# Design review: a minibinder against a Pseudomonas resolvase

Target, a Pseudomonas resolvase or one domain of it: MTATIAYVRVSTDDQTTEAQRHAISQRFNVSEWFSDEATSGATKALQREGFKALHAYARKGDTVVVAAIDRLGRDTIDVLETVEALKAKGVTVVSMREGVAADRKLTQFRPLC

Starting binder, 72 residues: PERLQRRLIRRIMRALRRIKYERLEDFRFSPESAEVIRAFARGEESRGEAVLDRMSALQLIQLWVTADAAAQ

Backbone model:
């Protein structure tokens, strides 16, 4: 049995936070939500309270969804390390935003099986 | 030591060689990522690698995550 887990960044702007959750829910049947404050972006992902809880919860075969890949780290090296930590557990990572997202819709993305 | 970008490019190329390309129809890609995928689907790996060489590290990580998921 596998779960789809979402990781979101919570901001003081409730409309932005709610829009993010809505966009993910439109594409995925999310079993569990984890979050961190927007200010946590300066901290390594695996040291963030919400992401640490997500990492401890996630099991082999689970899928983790983020709005954009840069949510998984304070810098590029951290993002890579974080993705590798999830992959080491057999967890699939899915980002709703693709590469250079300036000219693309952010709501149309689903994983391949 | 090896540059981060080169490590990512090798991982992406390994994943793209494993993909069943008909399974990618449900994904949306940046222009650069799509160009890489098309090049590999056509057996034009040198062209695909040239595009990878001009992509940012974050773009490469995003492509890697998607390609690896598609290759499972």

The site on the target combines a helical face, running from Thr76 to Lys87, with nearby Ile69, a strand from Thr92 to Val94, and a loop from Met96 to Asp103. The starting binder lays its helix 4 across the hydrophobic middle through Ile61, Trp64 and Val65. Its Arg11 and Asp68 form salt bridges with the target's Glu84 and Lys87, respectively.

All structures and binding effects described here are computed, and none has been measured. Every mutation is in the binder, and each design is built from and compared with the current lead, the best design up to that point.

## Helix 4 and the loop from residue 21 to 29

The first design combines Phe29Gln with Leu58Met, and predicted binding is much stronger. In helix 4, Leu58 only grazes the target, whereas Met58 settles against its Thr76 and Val79. In the loop, Gln29 gives up most of the phenylalanine's contact with target Glu98. The binder repositions, bringing its Phe27 against Ala101 and its Trp64 against Glu84. Methionine's flexible chain may fit the surface better, though this pair cannot apportion the credit. Both mutations enter the current lead.

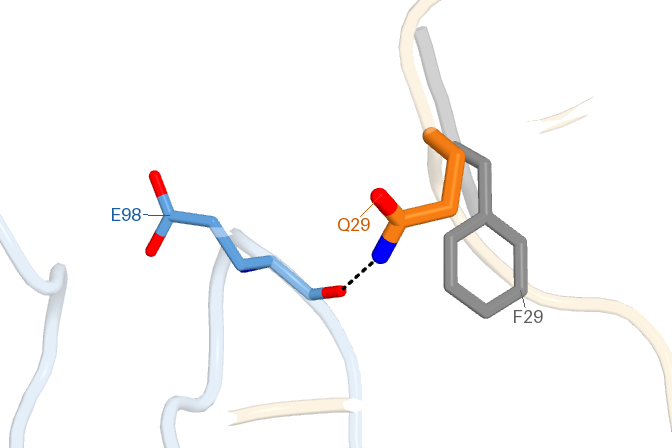
Phe29Gln beside target Glu98, with the old side chain in gray, the new one in orange and target residues in blue. Throughout, dashed lines are the polar contacts of just the one model drawn; the text counts only contacts that most of the models share.

With Phe27Met and Ala70Arg, predicted affinity is far lower. In the lead, loop residue Phe27 and helix 4 residue Ala70 both rest against target Ala101. The variant cannot be placed reliably, so its contacts are unknown. A long, charged arginine might crowd that spot, but either mutation could be responsible.

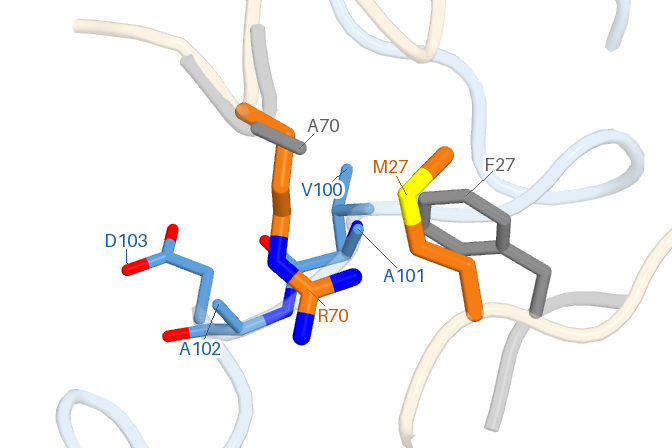
Ala70Arg and Phe27Met overlaid on the earlier complex, near target Val100 to Asp103.

Asp68Gln, in helix 4, is computed to be strongly unfavorable. Glutamine still lies against target Lys87 but, being neutral, cannot form the salt bridge. Binder Met58 also loses touch with Val79. The negative charge appears to matter more than simple contact with the lysine.

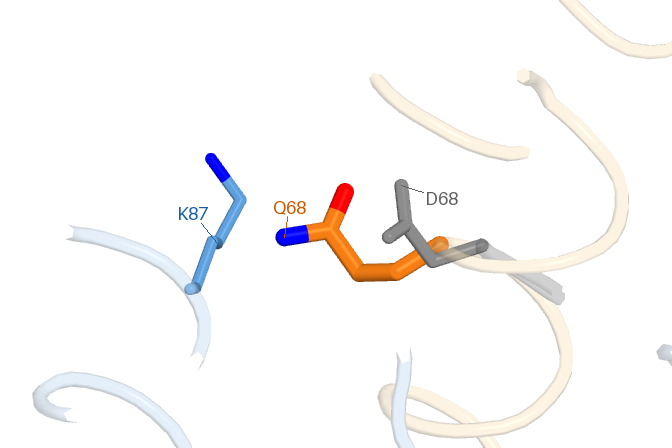
Asp68Gln next to target Lys87.

Gln62His with Ala69Leu, both in helix 4, makes predicted binding much weaker. Gln62 lies against target Ile69 and Glu98. Histidine keeps Glu98 but trades Ile69 for Val94 and Ser95, hydrogen bonding to the Ser95 backbone, while the new Leu69 reaches target Thr92. The binder moves and gains contacts elsewhere, but its Val65 also leaves Ile69. The additions may not repay the loss of that hydrophobic packing.

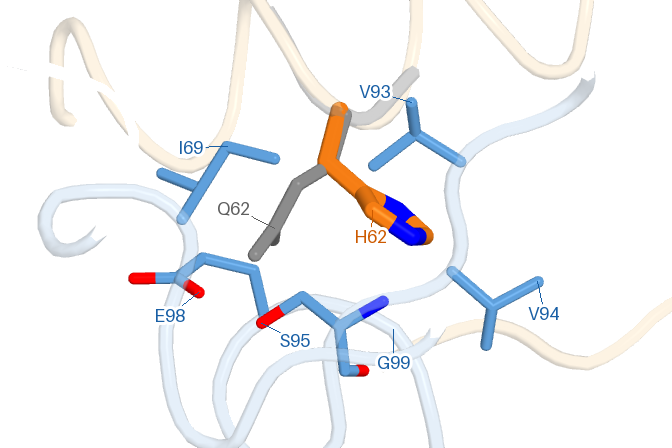
Gln62His among target Ile69, Val93, Val94, Ser95, Glu98 and Gly99.

The loop pair Arg23Met and Arg28Leu gives much lower predicted affinity. Met23 finds target Phe109, where Arg23 has no lasting partner. Leu28 removes a positive charge from beside target Arg27, which might seem helpful, but makes no persistent contact itself. In the altered arrangement, binder Val65 loses both Val83 and Val93, suggesting that peripheral gains come at the expense of the center.

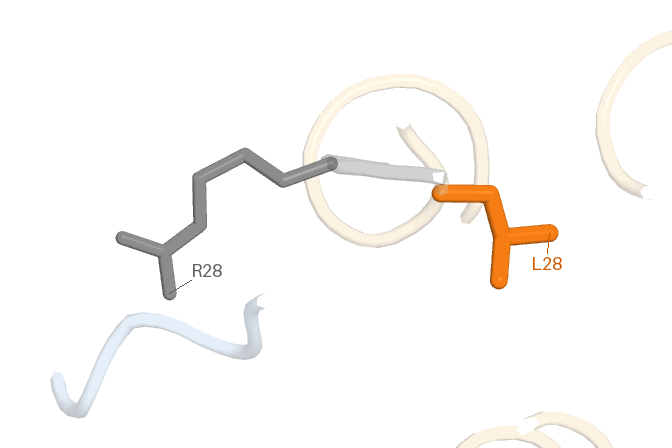
Arg28Leu, with no target residue near enough to show.

## Helices 1, 3 and 4 around the hydrophobic center

For Leu4Ile with Val51Ile, predicted binding is stronger. In helix 1, Leu4 sits against target Leu80, while Ile4 only brushes Ile77 and Leu80. Position 51, in helix 3, has no consistent contact with the target as either residue. The contacts do not explain the gain, and neither mutation is tested alone. The current lead takes both.

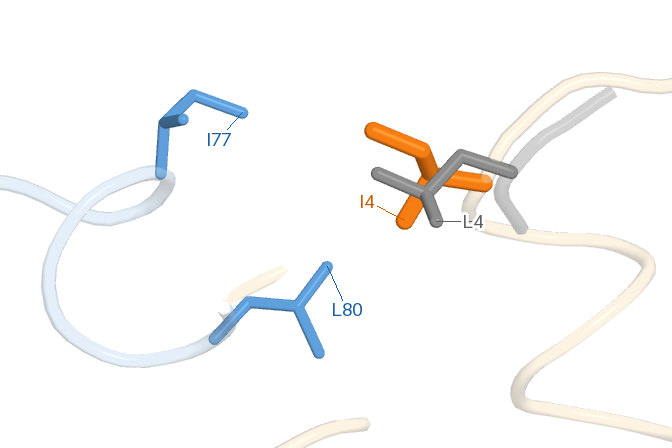
Leu4Ile near target Ile77 and Leu80.

Val65Tyr and Ala70Val together are computed to be highly unfavorable. Val65 nestles among target Ile69, Val83 and Val93, whereas Ala70, further along helix 4, has no regular partner in this lead. No dependable binding arrangement emerges for the variant. A large ring with a polar hydroxyl plausibly overfills the space that valine occupies, although Val70 may contribute.

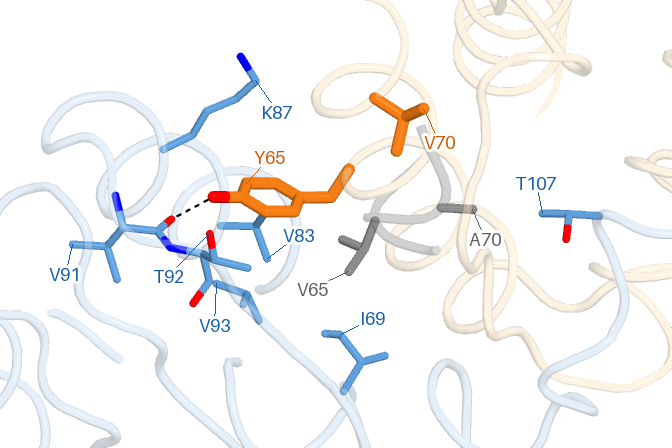
Val65Tyr and Ala70Val, with target residues including Ile69, Val83, Lys87 and Val93.

Predicted affinity is far lower for Leu8Ile with Trp64Glu. Leu8, in helix 1, makes only light contact with target Leu80, but Trp64 spans Leu80, Val83, Glu84 and Lys87. The variant's position on the target is too uncertain to read contacts from. Glutamate would remove a broad nonpolar surface and put a negative charge near Glu84, making it the likelier cause, though it is not isolated.

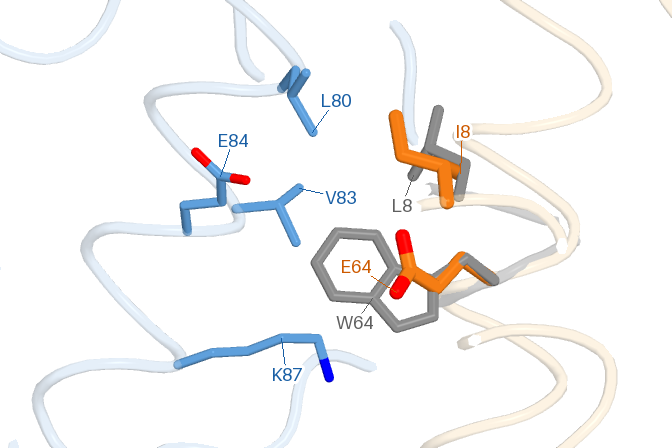
Trp64Glu and Leu8Ile overlaid on the earlier complex, by target Leu80, Val83, Glu84 and Lys87.

## The binder loop and the Thr76 end of the site

Arg28Tyr leaves predicted binding much weaker. Despite lying near target Arg27, this loop arginine hydrogen bonds to the Met96 backbone in the current lead. Tyrosine loses that bond and merely skims Val94 and Gly99. The binder is displaced, and its Arg7 loses a salt bridge with Glu84. Arg28 may help hold the loop in place, which would also fit the earlier design containing Leu28.

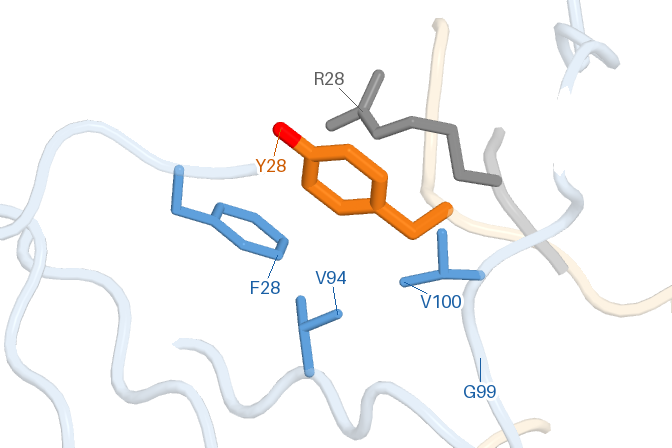
Arg28Tyr near target Phe28, Val94, Gly99 and Val100.

Met58Leu restores the starting residue and is computed to be strongly unfavorable. Leucine contacts target Ile69 in place of Thr76 and Val79. As the binder resettles, its Ala57 meets Thr76 but its Val65 loses Ile69. This single reversal shows that the prediction depends on Met58, probably because an unbranched chain reaches Thr76 and Val79 without disturbing the rest of helix 4.

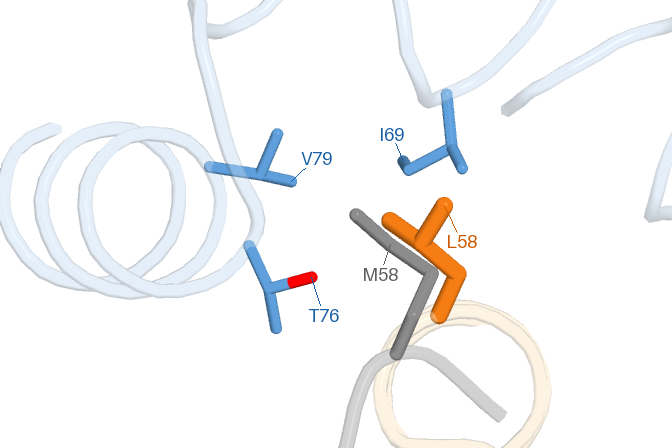
Met58Leu among target Ile69, Thr76 and Val79.

Combining Met58Phe with Ala69Leu makes predicted affinity much lower. The ring touches target Ile69, Asp70, Val79 and Glu98 but misses Thr76, and binder Leu69 again meets Thr92. The binder realigns: Gln62 leaves target Ile69 for backbone hydrogen bonds with Val93 and Ser95, while the Arg7 salt bridge and a bond from Gln29 to the Glu98 backbone disappear. A rigid ring may fit poorly here, but Ala69Leu also appears in an earlier unfavorable pair and could share the blame.

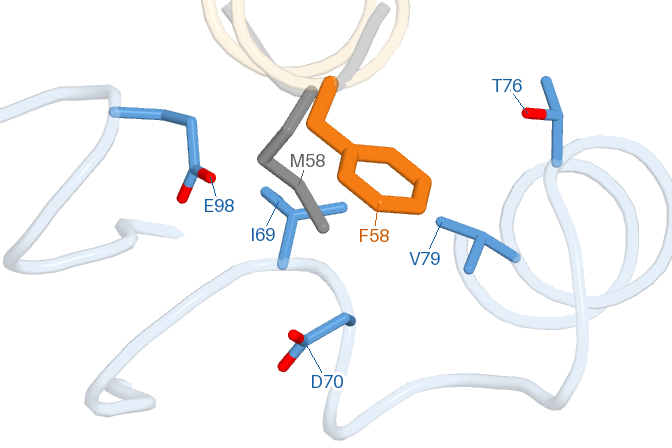
Met58Phe with target Ile69, Asp70, Thr76, Val79 and Glu98.

Tyr21Met gives weaker predicted binding. Neither side chain at this loop position stays in contact with the target, yet the binder sits differently. Direct contacts offer no explanation, though the tyrosine might support the loop's shape.

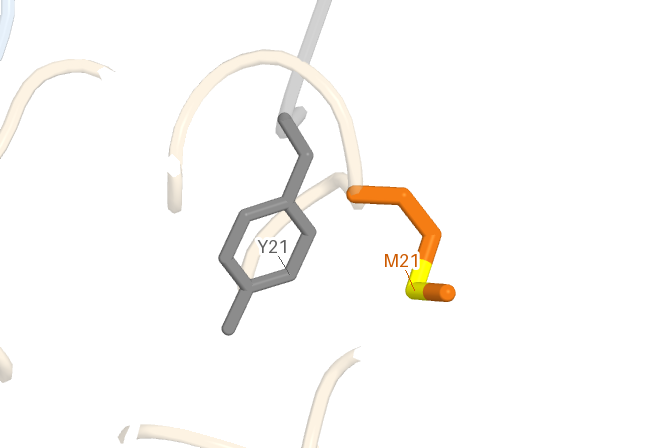
Tyr21Met, with no target residue within drawing range.

With Ala57Leu, in helix 4, predicted affinity is higher. Alanine scarcely reaches target Thr76, while leucine rests against it, with some adjustment of the binder's position. The longer nonpolar side chain probably fills space beside the threonine's methyl group, complementing binder Met58. This design becomes the current lead.

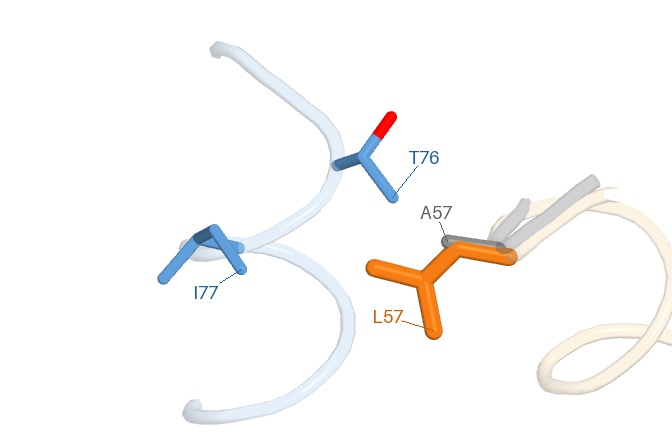
Ala57Leu beside target Thr76 and Ile77.

## The Lys87 edge and the loop facing Asp103

Gln72Asp, at the binder's C terminus, is computed to be unfavorable. Glutamine has only slight contact with target Thr92. Aspartate is similarly marginal and comes near Lys105 without forming a salt bridge. These faint contacts do not account for the loss.

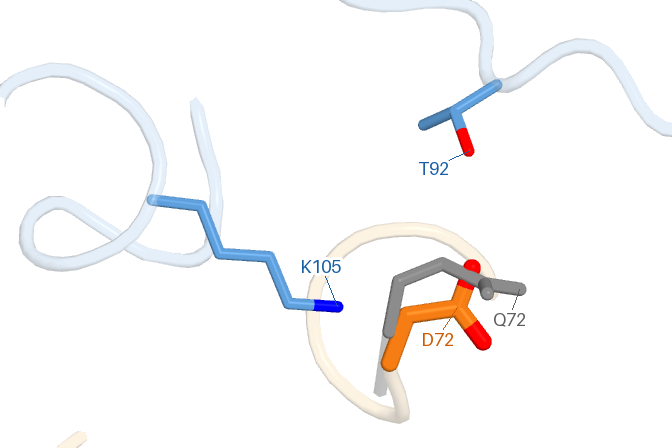
Gln72Asp near target Thr92 and Lys105.

Predicted binding is weaker with Trp64Arg. Arginine forms a salt bridge with target Glu84 and still touches Lys87, but it places a positive charge beside that lysine and gives up the ring's packing against Leu80 and Val83. The binder moves, and its Gln72 gains a hydrogen bond to Thr92. Covering the hydrophobic patch seems worth more than these polar gains, consistent with the Glu64 design.

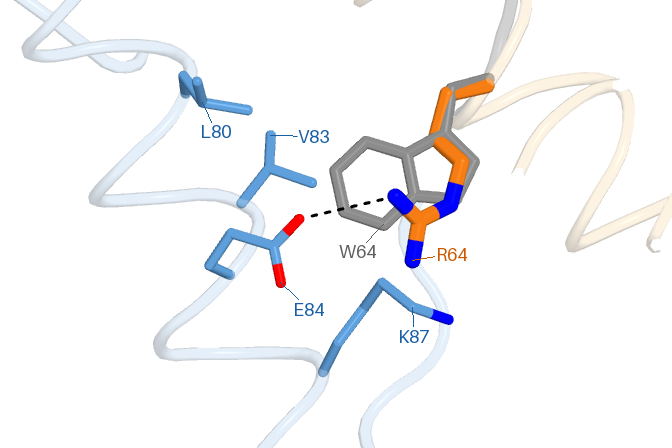
Trp64Arg facing target Leu80, Val83, Glu84 and Lys87.

Glu25Pro leaves predicted affinity essentially unchanged. The glutamate lies against target Ala102, whereas proline just grazes Val100. This loop position apparently tolerates both the loss of charge and a more constrained backbone. The lead keeps Glu25.

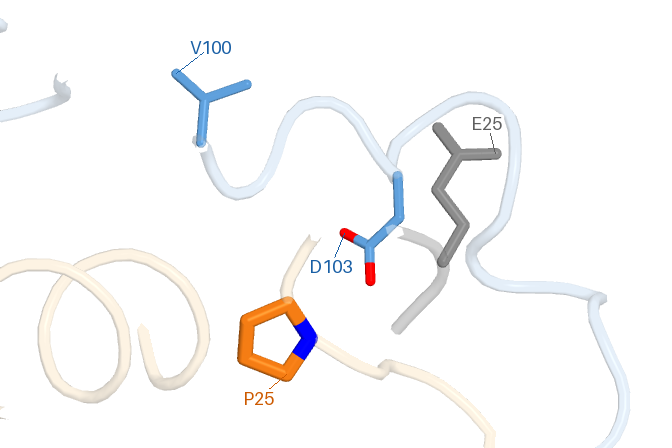
Glu25Pro near target Val100 and Asp103.

Asp68Trp makes predicted binding far weaker. Tryptophan lies against target Lys87 and adds Thr92, but the salt bridge is gone. Two very different neutral replacements, glutamine and tryptophan, carry large penalties, which points to charge as the feature that counts.

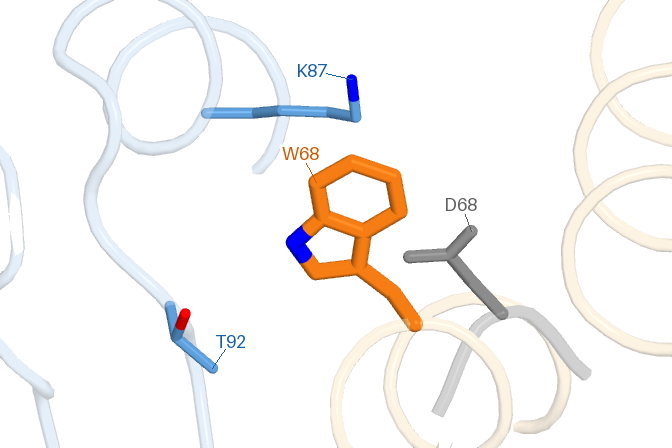
Asp68Trp with target Lys87 and Thr92.

Phe27Gly together with Trp64Arg is computed to be highly unfavorable. Arg64 again pairs with target Glu84 beside Lys87, leaving Leu80 and Val83, and the binder changes position. Phe27 has no sustained target contact in this lead, and glycine only approaches Gly99 and Val100. Since the penalty exceeds that of Trp64Arg alone, Gly27 appears to add a cost, perhaps by loosening the loop.

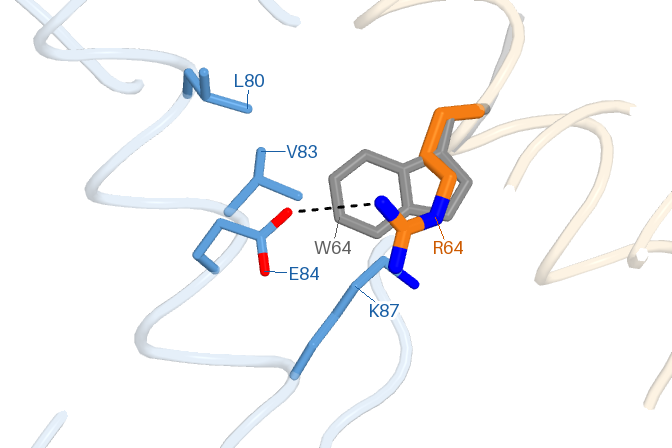
Trp64Arg, from the design that also has Phe27Gly, with target Leu80, Val83, Glu84 and Lys87.

For Arg23Tyr, predicted binding is about the same. In the current lead, this loop arginine forms a salt bridge with target Asp103. Tyrosine makes only glancing contact with Asp103 and Arg104 as the binder readjusts. This peripheral charge pair therefore seems dispensable, unlike the one at Lys87. Arg23 is retained.

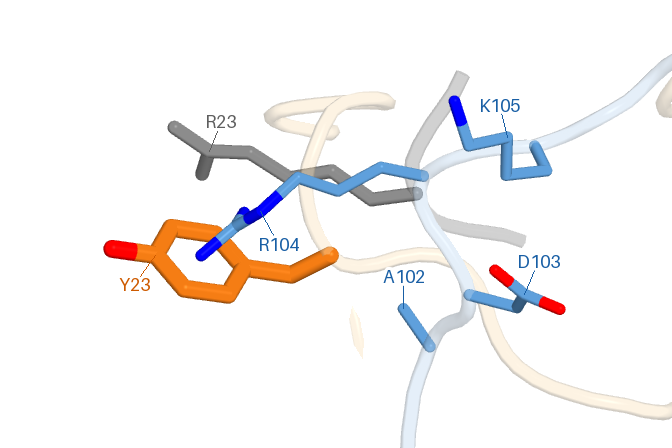
Arg23Tyr beside target Ala102, Asp103, Arg104 and Lys105.

## The complete interface

The best design overall carries Leu4Ile, Phe29Gln, Val51Ile, Ala57Leu and Leu58Met. Its predicted binding is much stronger than that of the starting binder, and its interface is modelled with confidence.

Final binder: PERIQRRLIRRIMRALRRIKYERLEDFRQSPESAEVIRAFARGEESRGEAILDRMSLMQLIQLWVTADAAAQ

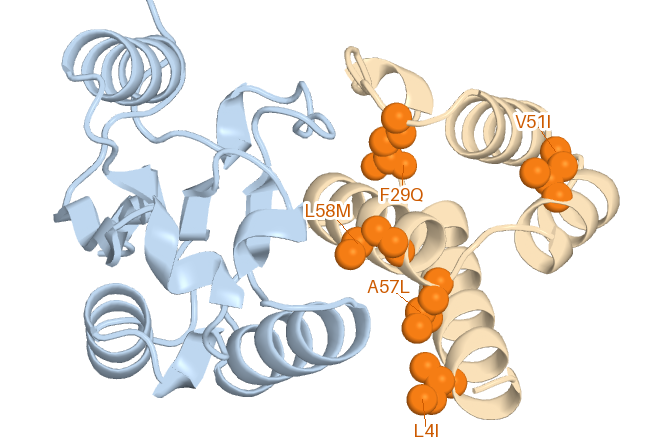
The final complex, with the target in pale blue, the binder in pale orange and side chains that differ from the start as orange spheres.

## What the predictions favor at this site

The predictions favor a helix that covers the target's hydrophobic strip with well-fitted side chains. At the Thr76 end, that means leucine at binder position 57 and flexible methionine at 58, which also reaches Val79. In the middle, Trp64 supplies a broad aromatic surface over Leu80 and Val83, with Ile61 and Leu8 also against Leu80. Compact Val65 fits among Ile69, Val83 and Val93, and Gln62 links Ile69 with Glu98, although the evidence at 62 and 65 comes only from paired mutations.

Among polar contacts, the clearest preference is for a negative charge at binder position 68, opposite target Lys87. Arg28, bonded to the Met96 backbone, is also worth keeping despite nearby target Arg27. Arg11 pairs with Glu84 in both the starting and final designs but is untested.

The predictions argue against neutralizing Asp68, putting a charge at 64, or returning to leucine at 58. Extra bulk at 65, 69 and 70 is suspect, though never tested singly. Loop positions 23 and 25 each tolerate a substitution, while Tyr21 and Phe27 appear to matter even without lasting target contact. New contacts at the rim do not seem to compensate for disturbing helix 4's fit in the center.